# Tuning an antibody Fv against a Chryseobacterium nucleotidyltransferase-like protein

A phenylalanine on a helix of the Chryseobacterium nucleotidyltransferase-like protein sits among the light-chain loops of our starting antibody Fv. Nearby lie a hydrophobic helical surface and a strand that runs into an acidic loop. All structures here, and all judgments of whether a mutation strengthens, weakens or preserves binding, are computed rather than measured.

Target sequence: MLNEILKKLSEKENLVFVGSVSLMLQGFDVEPKDIDIVVTDLNNLENYTEYETDSKFSFSGKRAYILGEICIDIFIEDELPEYTTINGLKCETIFCMKRYYYIILPLVDSYWQNVIKSKLKILK

Starting Fv: VH: QVQLQQSGPELEKPGASVKISCKASGYTSTNLFLNWVKQSHGKSLEWIGLINMNSGGSSYNQKFRGKATLTVDKSSSTAYMDLLSLTSEDSAVYFCARAVGMVFLLAYWGSGTPVTVSS VL: DIELTQSPAIMSASPGEKVTMTCSASSSVKYVHWYQQKSGTSPKRWIYDTSKLASGVPGRFSGSGSGNSYSLTISSVEAEDDATYYCQQGDEPVPTFGSGTKVEIK

The predicted pose of the binder on its target:
Amino acid sequence: MLNEILKKLSEKENLVFVGSVSLMLQGFDVEPKDIDIVVTDLNNLENYTEYETDSKFSFSGKRAYILGEICIDIFIEDELPEYTTINGLKCETIFCMKRYYYIILPLVDSYWQNVIKSKLKILK
Amino acid sequence: QVQLQQSGPELEKPGASVKISCKASGYTSTNLFLNWVKQSHGKSLEWIGLINMNSGGSSYNQKFRGKATLTVDKSSSTAYMDLLSLTSEDSAVYFCARAVGMVFLLAYWGSGTPVTVSS
Amino acid sequence: DIELTQSPAIMSASPGEKVTMTCSASSSVKYVHWYQQKSGTSPKRWIYDTSKLASGVPGRFSGSGSGNSYSLTISSVEAEDDATYYCQQGDEPVPTFGSGTKVEIK
């Protein structure tokens, strides 16, 4: 089911996987609970239930969608982050991901700081 | 389409405080980190800090802790920077800027707010 | 903090000349970005990730380098290139800028 959803999402040209899915695809030992993506528009995402939520972890009010039992967090940006392609799937580079984690680390609570520090240890 | 409108020039005395604004409009991005940058006359650019326009969470360059305070009015999409205890060294043009790609690559810049501190 | 040293601080060039400016980092970085600022205006993203041209930047501009040493080259300057160019690193948590290279076109 996860692989089918990733494959479907990857048909959109202006979509990059970030977060735990990107780590998993790049060979890290993580099990994604959610799918995090960056897009430059919402075209071809019309079948998702949309809502805004305050996330302590996101930049701002992210848009979250539910597809079956899997939450898809969508971040809309003017430009895609730096990515590498793994089996046809665009994944945010480790370098870009580490820089993002360093930016948000002082902005989140102690629970999420510990989560981020754990991820940074995995990312050499 | 993305616009960062900054408040106009400020002239202040040493020891005073000033509050400058940056209104963000014209975009649908969920990346609401707004950066502030100082440009002293005849000198380089210095990153002051950033603020999450939704949560108000901020992070500062250590050099500006105690000098600059970043706040946001979420309802008007307006960020503010307060400069405290002004000295002549605070005379500069202050820019707000927005990064792209979730990194420190500042793609969108406000017009700048000149602050002059005169004796 | 990583210090970026730009050289030269000021240079003059005639239309058609090739110009090169450098940016030296106090510690190794993966990427350097370049901004163009014309007098009285805001900086503009010019070259990013060391060598990629921002949208609308003429092909006569190029960037190169790695580690501690980076450069911006204009293969054949034009009058509109009269500006100050700043390098910037964002690898470390505190982004820093070079002091700028002012290019004056005669």

Numbering is sequential along each chain. Antibody residues carry a VH or VL label, and all others belong to the target. Each trial mutates the incumbent, the best design so far.

## 1. VH p.Gly101Asp

VH Gly101 in CDR-H3 grazes target Glu79, Pro81 and Cys96. One would expect the aspartate variant to bind about as tightly as the incumbent, so glycine stays. The new side chain only brushes Glu77 and Glu79, perhaps too lightly for the like charges to matter.

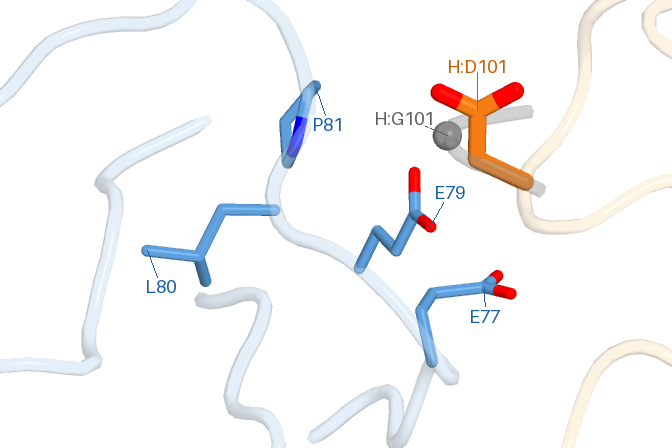
VH p.Gly101Asp, with the old residue gray, the new one orange, and target Glu77, Glu79, Leu80 and Pro81 blue. Dashes in these pictures mark polar contacts in a single prediction; the text follows the consensus of the predictions, so the two can differ.

## 2. VH p.Leu50Tyr

VH Leu50 in CDR-H2 lightly touches target Ile103 and Leu107. With tyrosine, the predicted direction of binding is sharply downward, and leucine remains. The variant cannot be placed reliably on the target. The larger, rigid ring may not fit against this helix.

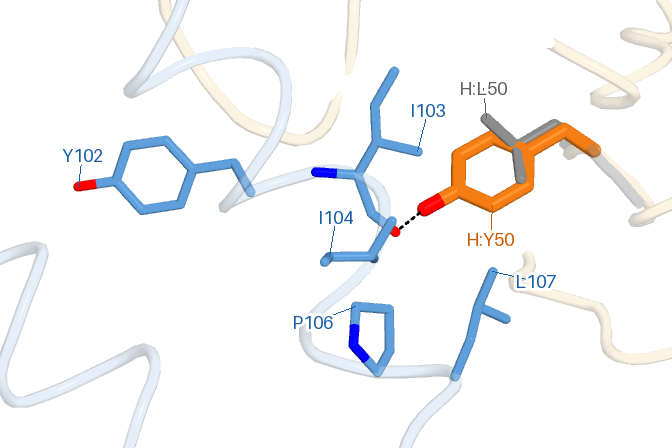
VH p.Leu50Tyr beside target Ile103, Pro106 and Leu107.

## 3. VH p.Asn52Asp

VH Asn52 in CDR-H2 just reaches target Ser58. The computed call on aspartate is better, and this variant becomes the incumbent.

VH Asp52 only grazes Leu107. Elsewhere, VH Arg98 gains a salt bridge to Glu77, VH Ser29 loses its hydrogen bond to that glutamate, and VH Met102 stops packing against Phe59. The mutation adds charge while preserving size, but these mixed changes do not clearly explain the gain.

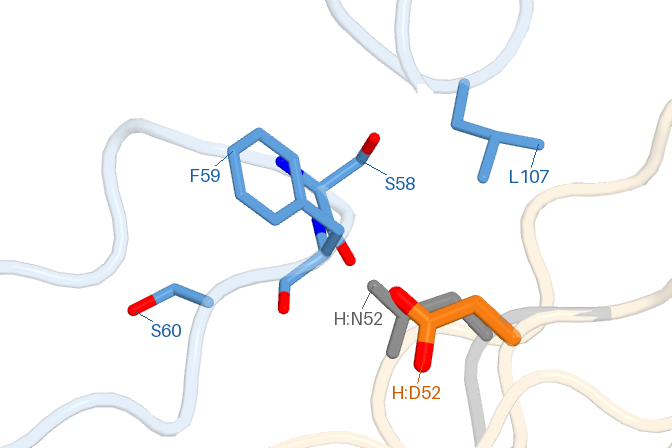
VH p.Asn52Asp with target Ser58, Phe59, Ser60 and Leu107.

## 4. VL p.Gly90Ala

VL Gly90 in CDR-L3 skims target Arg99. The alanine variant is predicted to bind about as well as the incumbent and is set aside. It keeps that faint contact, while packing is lost between VH Phe33 and Ile103, VH Ser59 and Pro106, and VH Met102 and Glu77. The added methyl seems tolerated nonetheless.

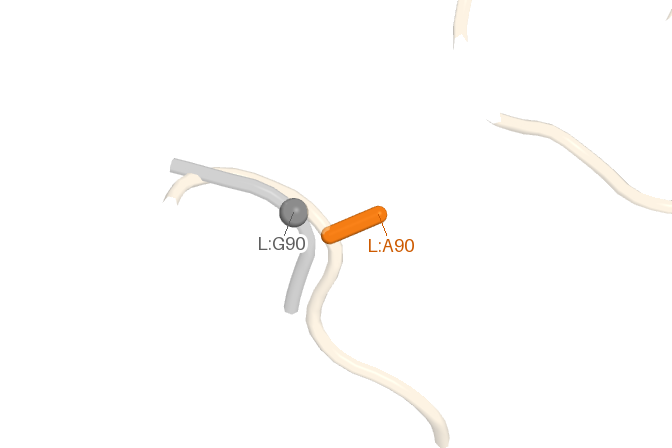
VL p.Gly90Ala, with no target residue near enough to draw.

## 5. VH p.Tyr108Ser

VH Tyr108 in CDR-H3 brushes target Asp78. One would expect the serine variant to bind more weakly, so tyrosine stays.

Serine makes no lasting contact. The salt bridge from VH Arg98 to Glu77 and the packing of VH Val100 against Glu79 disappear, although the VL Gly90 backbone gains a hydrogen bond to Arg99. The ring may brace its neighbors against the acidic loop.

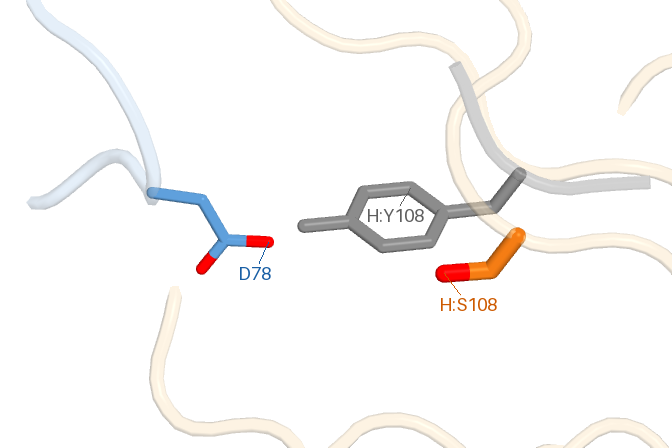
VH p.Tyr108Ser near target Asp78.

## 6. VH p.Ser29Ala

VH Ser29 in CDR-H1 lies loosely along target Ile76, Glu77 and Asp78. Predicted binding moves downward with alanine, and the mutation is dropped. Alanine still grazes Ile76 and Glu77, while VH Ser59 loses its packing against Pro106. A hydroxyl may suit this polar edge better, though the contacts offer little evidence.

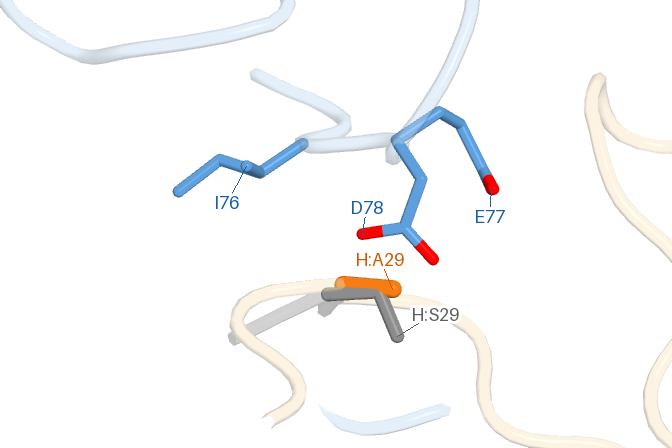
VH p.Ser29Ala alongside target Ile76, Glu77 and Asp78.

## 7. VH p.Ser58Asn

VH Ser58 in CDR-H2 sits at the fringe of target Pro106 and Leu107. The computed call is no real difference, leaving the incumbent in place. Asparagine makes the same marginal contacts, suggesting that little depends on this swap. Elsewhere, VL Asp49 comes close to the like-charged Glu82.

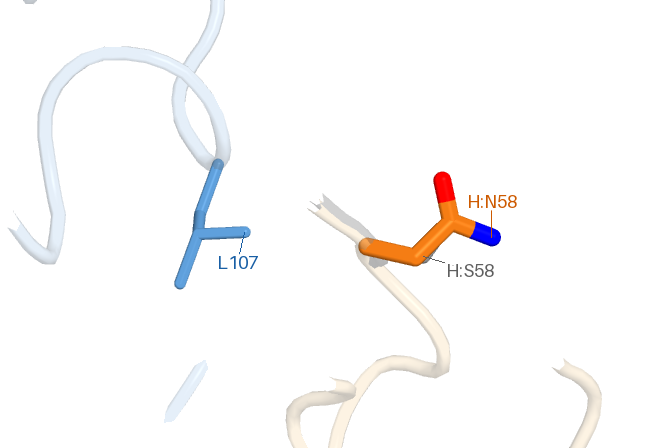
VH p.Ser58Asn near target Leu107.

## 8. VH p.Phe33Ile

VH Phe33 in CDR-H1 rests against target Ile103, Ile104 and Leu107. The isoleucine variant is predicted to bind less tightly than the incumbent and is discarded. Isoleucine meets Phe59 instead, and VL Asp49 approaches Glu82. A broad ring probably covers the hydrophobic helix better than a smaller, branched side chain.

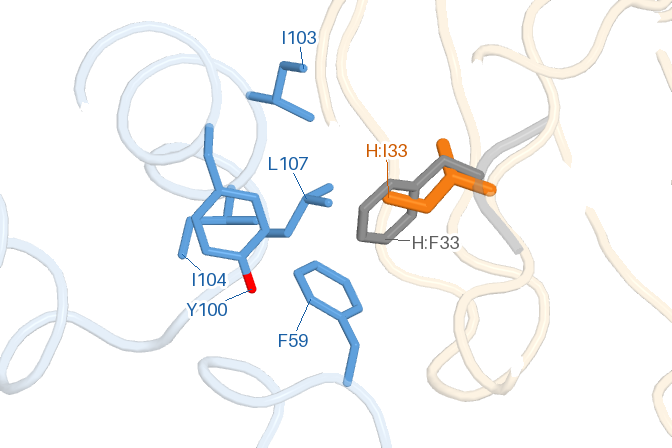
VH p.Phe33Ile among target Phe59, Ile103, Ile104 and Leu107.

## 9. VH p.Thr30Leu

VH Thr30 in CDR-H1 lies against target Phe75 and hydrogen-bonds to the Ile76 backbone through both its own backbone and its hydroxyl. One would expect weaker binding with leucine, so threonine is kept.

Leucine preserves the backbone pairing and contacts Gly61, Lys62 and Ile76. VH Ser29 gains a hydrogen bond to the Ile76 backbone and packing against Glu77, while VL Asp49 nears Glu82. The new contacts apparently cannot repay the loss of threonine's hydroxyl.

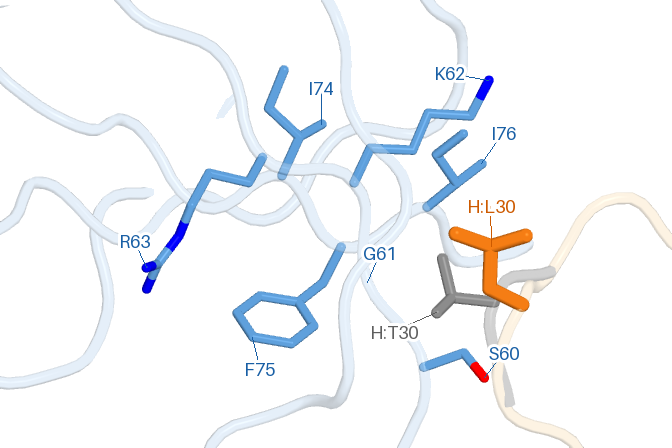
VH p.Thr30Leu with target Gly61, Lys62, Phe75 and Ile76.

## 10. VH p.Ser59Tyr

VH Ser59 in CDR-H2 nestles against target Pro106. The predicted direction for tyrosine is steeply downward, and the incumbent stands.

Tyrosine still meets Pro106, but VH Leu50 loses its packing against Leu107, as does VH Met102 against Glu77 and Tyr100. CDR-H1 gains contacts with Ser60 and Glu77. The bulky ring plausibly levers the Fv away from the helix.

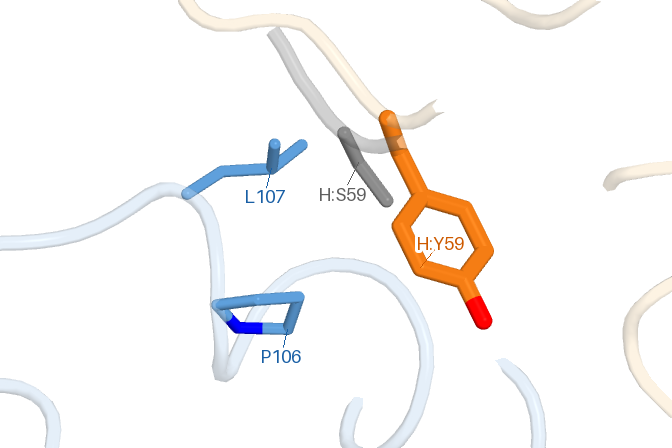
VH p.Ser59Tyr beside target Pro106 and Leu107.

## 11. VH p.Asp52Gly

VH Asp52, acquired in trial 3, makes only glancing contact with target Leu107. The computed call on glycine is far worse, so aspartate remains. No dependable bound arrangement emerges. Unlike asparagine or aspartate, glycine has no side chain and may leave CDR-H2 too flexible.

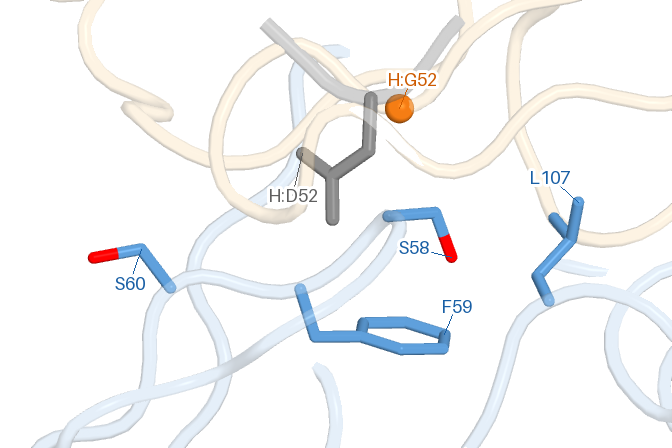
VH p.Asp52Gly with target Ser58, Phe59, Ser60 and Leu107.

## 12. VH p.Ser55Asn

VH Ser55 in CDR-H2 has no persistent contact with the target. The asparagine variant is expected to bind about as well as the incumbent and is not adopted. Its amide just reaches target Ser58, probably too peripheral a touch to count.

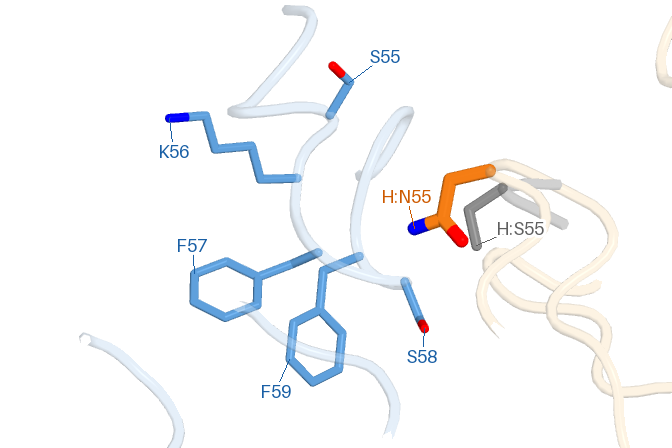
VH p.Ser55Asn near target Phe57, Ser58 and Phe59.

## 13. VH p.Val103Thr

VH Val103 in CDR-H3 presses against target Cys96 and Arg99. One would expect the threonine variant to bind more tightly, and it becomes the incumbent.

Threonine keeps only the packing against Arg99. Also lost are the packing of VH Phe33 against Ile104 and of VH Met102 against Glu77, and a hydrogen bond from the VL Asp91 backbone to Arg99. These losses do not explain the gain. Possibly a polar group of valine's shape is more comfortable beside arginine.

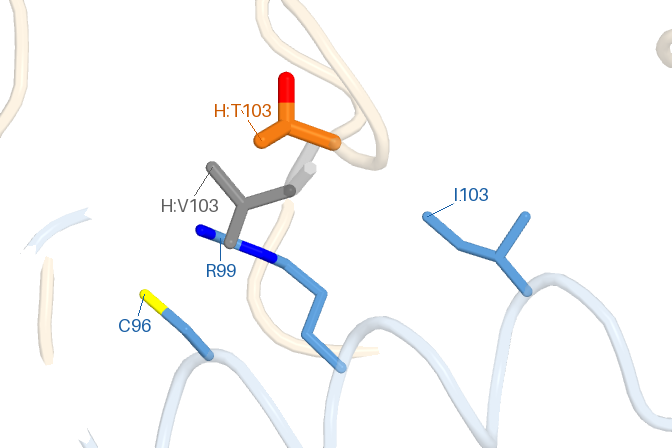
VH p.Val103Thr with target Cys96, Arg99 and Ile103.

## 14. VH p.Asn31Arg

VH Asn31 in CDR-H1 grazes target Glu77. Predicted binding stays roughly level with arginine, so asparagine is retained. Arginine forms a salt bridge with Glu77 and lies against Phe59 and Phe75. The cost of ordering and desolvating a long, charged side chain may cancel these additions.

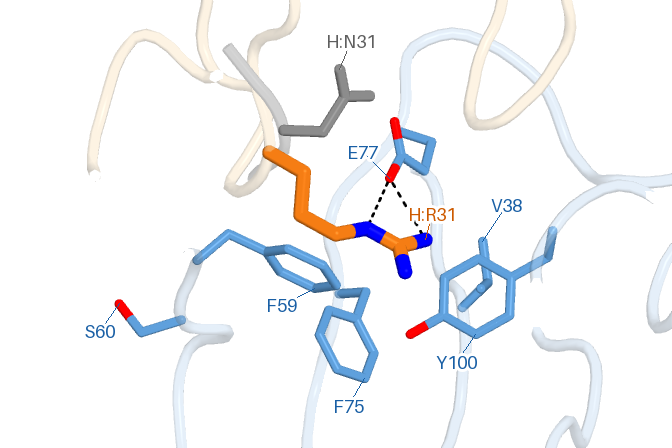
VH p.Asn31Arg among target Phe59, Phe75 and Glu77.

## 15. VH p.Arg98Thr

VH Arg98 in CDR-H3 forms a salt bridge with target Asp78. The computed call on threonine is much worse, and arginine stays. Short and neutral, threonine finds no stable partner on the target, which points to the lost charge pair as the likely cause.

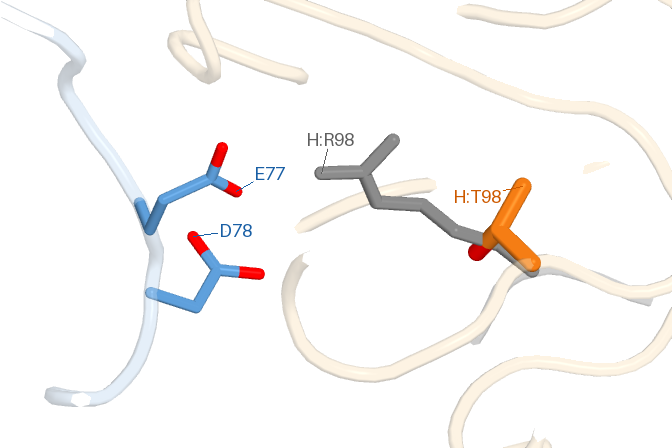
VH p.Arg98Thr beside target Glu77 and Asp78.

## 16. VH p.Ser55Arg

VH Ser55 in CDR-H2 still lacks a regular target partner. The arginine variant is predicted to bind about as well as the incumbent, which is unchanged. Arginine hydrogen-bonds to the backbone of target Ser58 and leans on Phe59. With serine, asparagine and arginine faring alike, this position appears permissive.

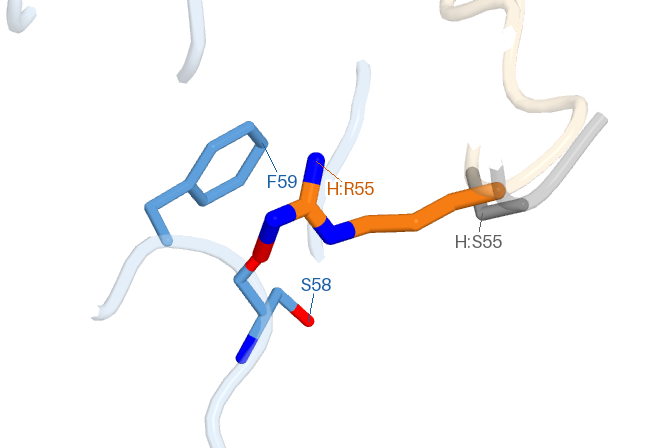
VH p.Ser55Arg near target Ser58 and Phe59.

## 17. VL p.Asp91Ser

VL Asp91 in CDR-L3 sits against target Phe95, the phenylalanine among the light-chain loops. One would expect the serine variant to bind far more weakly, so aspartate is kept. The complex cannot be modelled with confidence, leaving the cause uncertain. Aspartate may shape the loop or complement the nearby positive charge of Arg99.

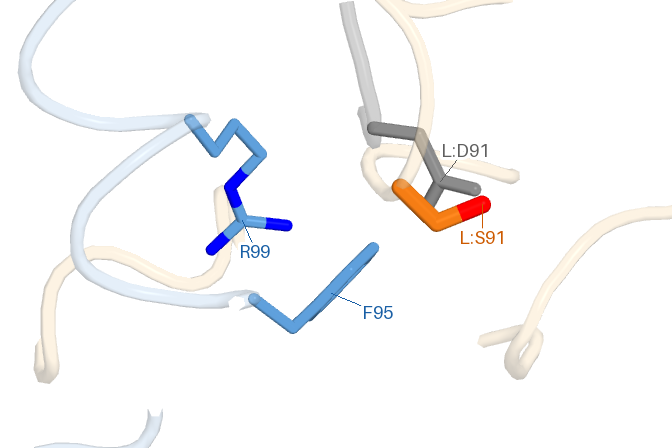
VL p.Asp91Ser with target Phe95 and Arg99.

## The resulting design

The best design carries VH p.Asn52Asp/p.Val103Thr and is predicted to bind far better than the starting Fv.

Final Fv: VH: QVQLQQSGPELEKPGASVKISCKASGYTSTNLFLNWVKQSHGKSLEWIGLIDMNSGGSSYNQKFRGKATLTVDKSSSTAYMDLLSLTSEDSAVYFCARAVGMTFLLAYWGSGTPVTVSS VL: DIELTQSPAIMSASPGEKVTMTCSASSSVKYVHWYQQKSGTSPKRWIYDTSKLASGVPGRFSGSGSGNSYSLTISSVEAEDDATYYCQQGDEPVPTFGSGTKVEIK

Its interface is modelled with moderate confidence. Here VH Asp52 hydrogen-bonds to target Ser58, and VH Asn54 to that serine's backbone. This might help explain the preference for aspartate, although its bond is not seen in trial 3.

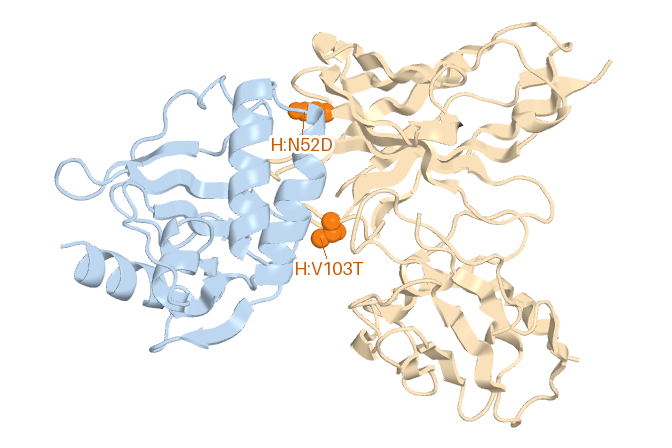
The final complex, with the target pale blue, the Fv pale orange, and the side chains from VH p.Asn52Asp/p.Val103Thr as orange spheres.

## What this target wants from a binder

Along the strand and acidic loop, the predictions favor polar complementarity: arginine at VH 98 facing Asp78, and threonine at VH 30 bonding to the Ile76 backbone. Serine at VH 29 and tyrosine at VH 108 appear to support them.

Against the hydrophobic surface of Ile103, Pro106 and Leu107, they favor an aromatic ring at VH 33, a moderate aliphatic side chain at VH 50 and a small residue at VH 59. They also prefer aspartate at VH 52 near target Ser58, threonine at VH 103 against Arg99, and aspartate at VL 91 beside Phe95. VL Lys30 and VL Tyr31 contact Phe95 too, and VL Arg45 pairs with Glu79, but these positions are untested.

The predictions disfavor tyrosine at VH 50 or VH 59 most strongly, along with trimming the charged side chains at VH 52, VH 98 or VL 91. Longer side chains at VH 31 and VH 55 add contacts without improving predicted binding.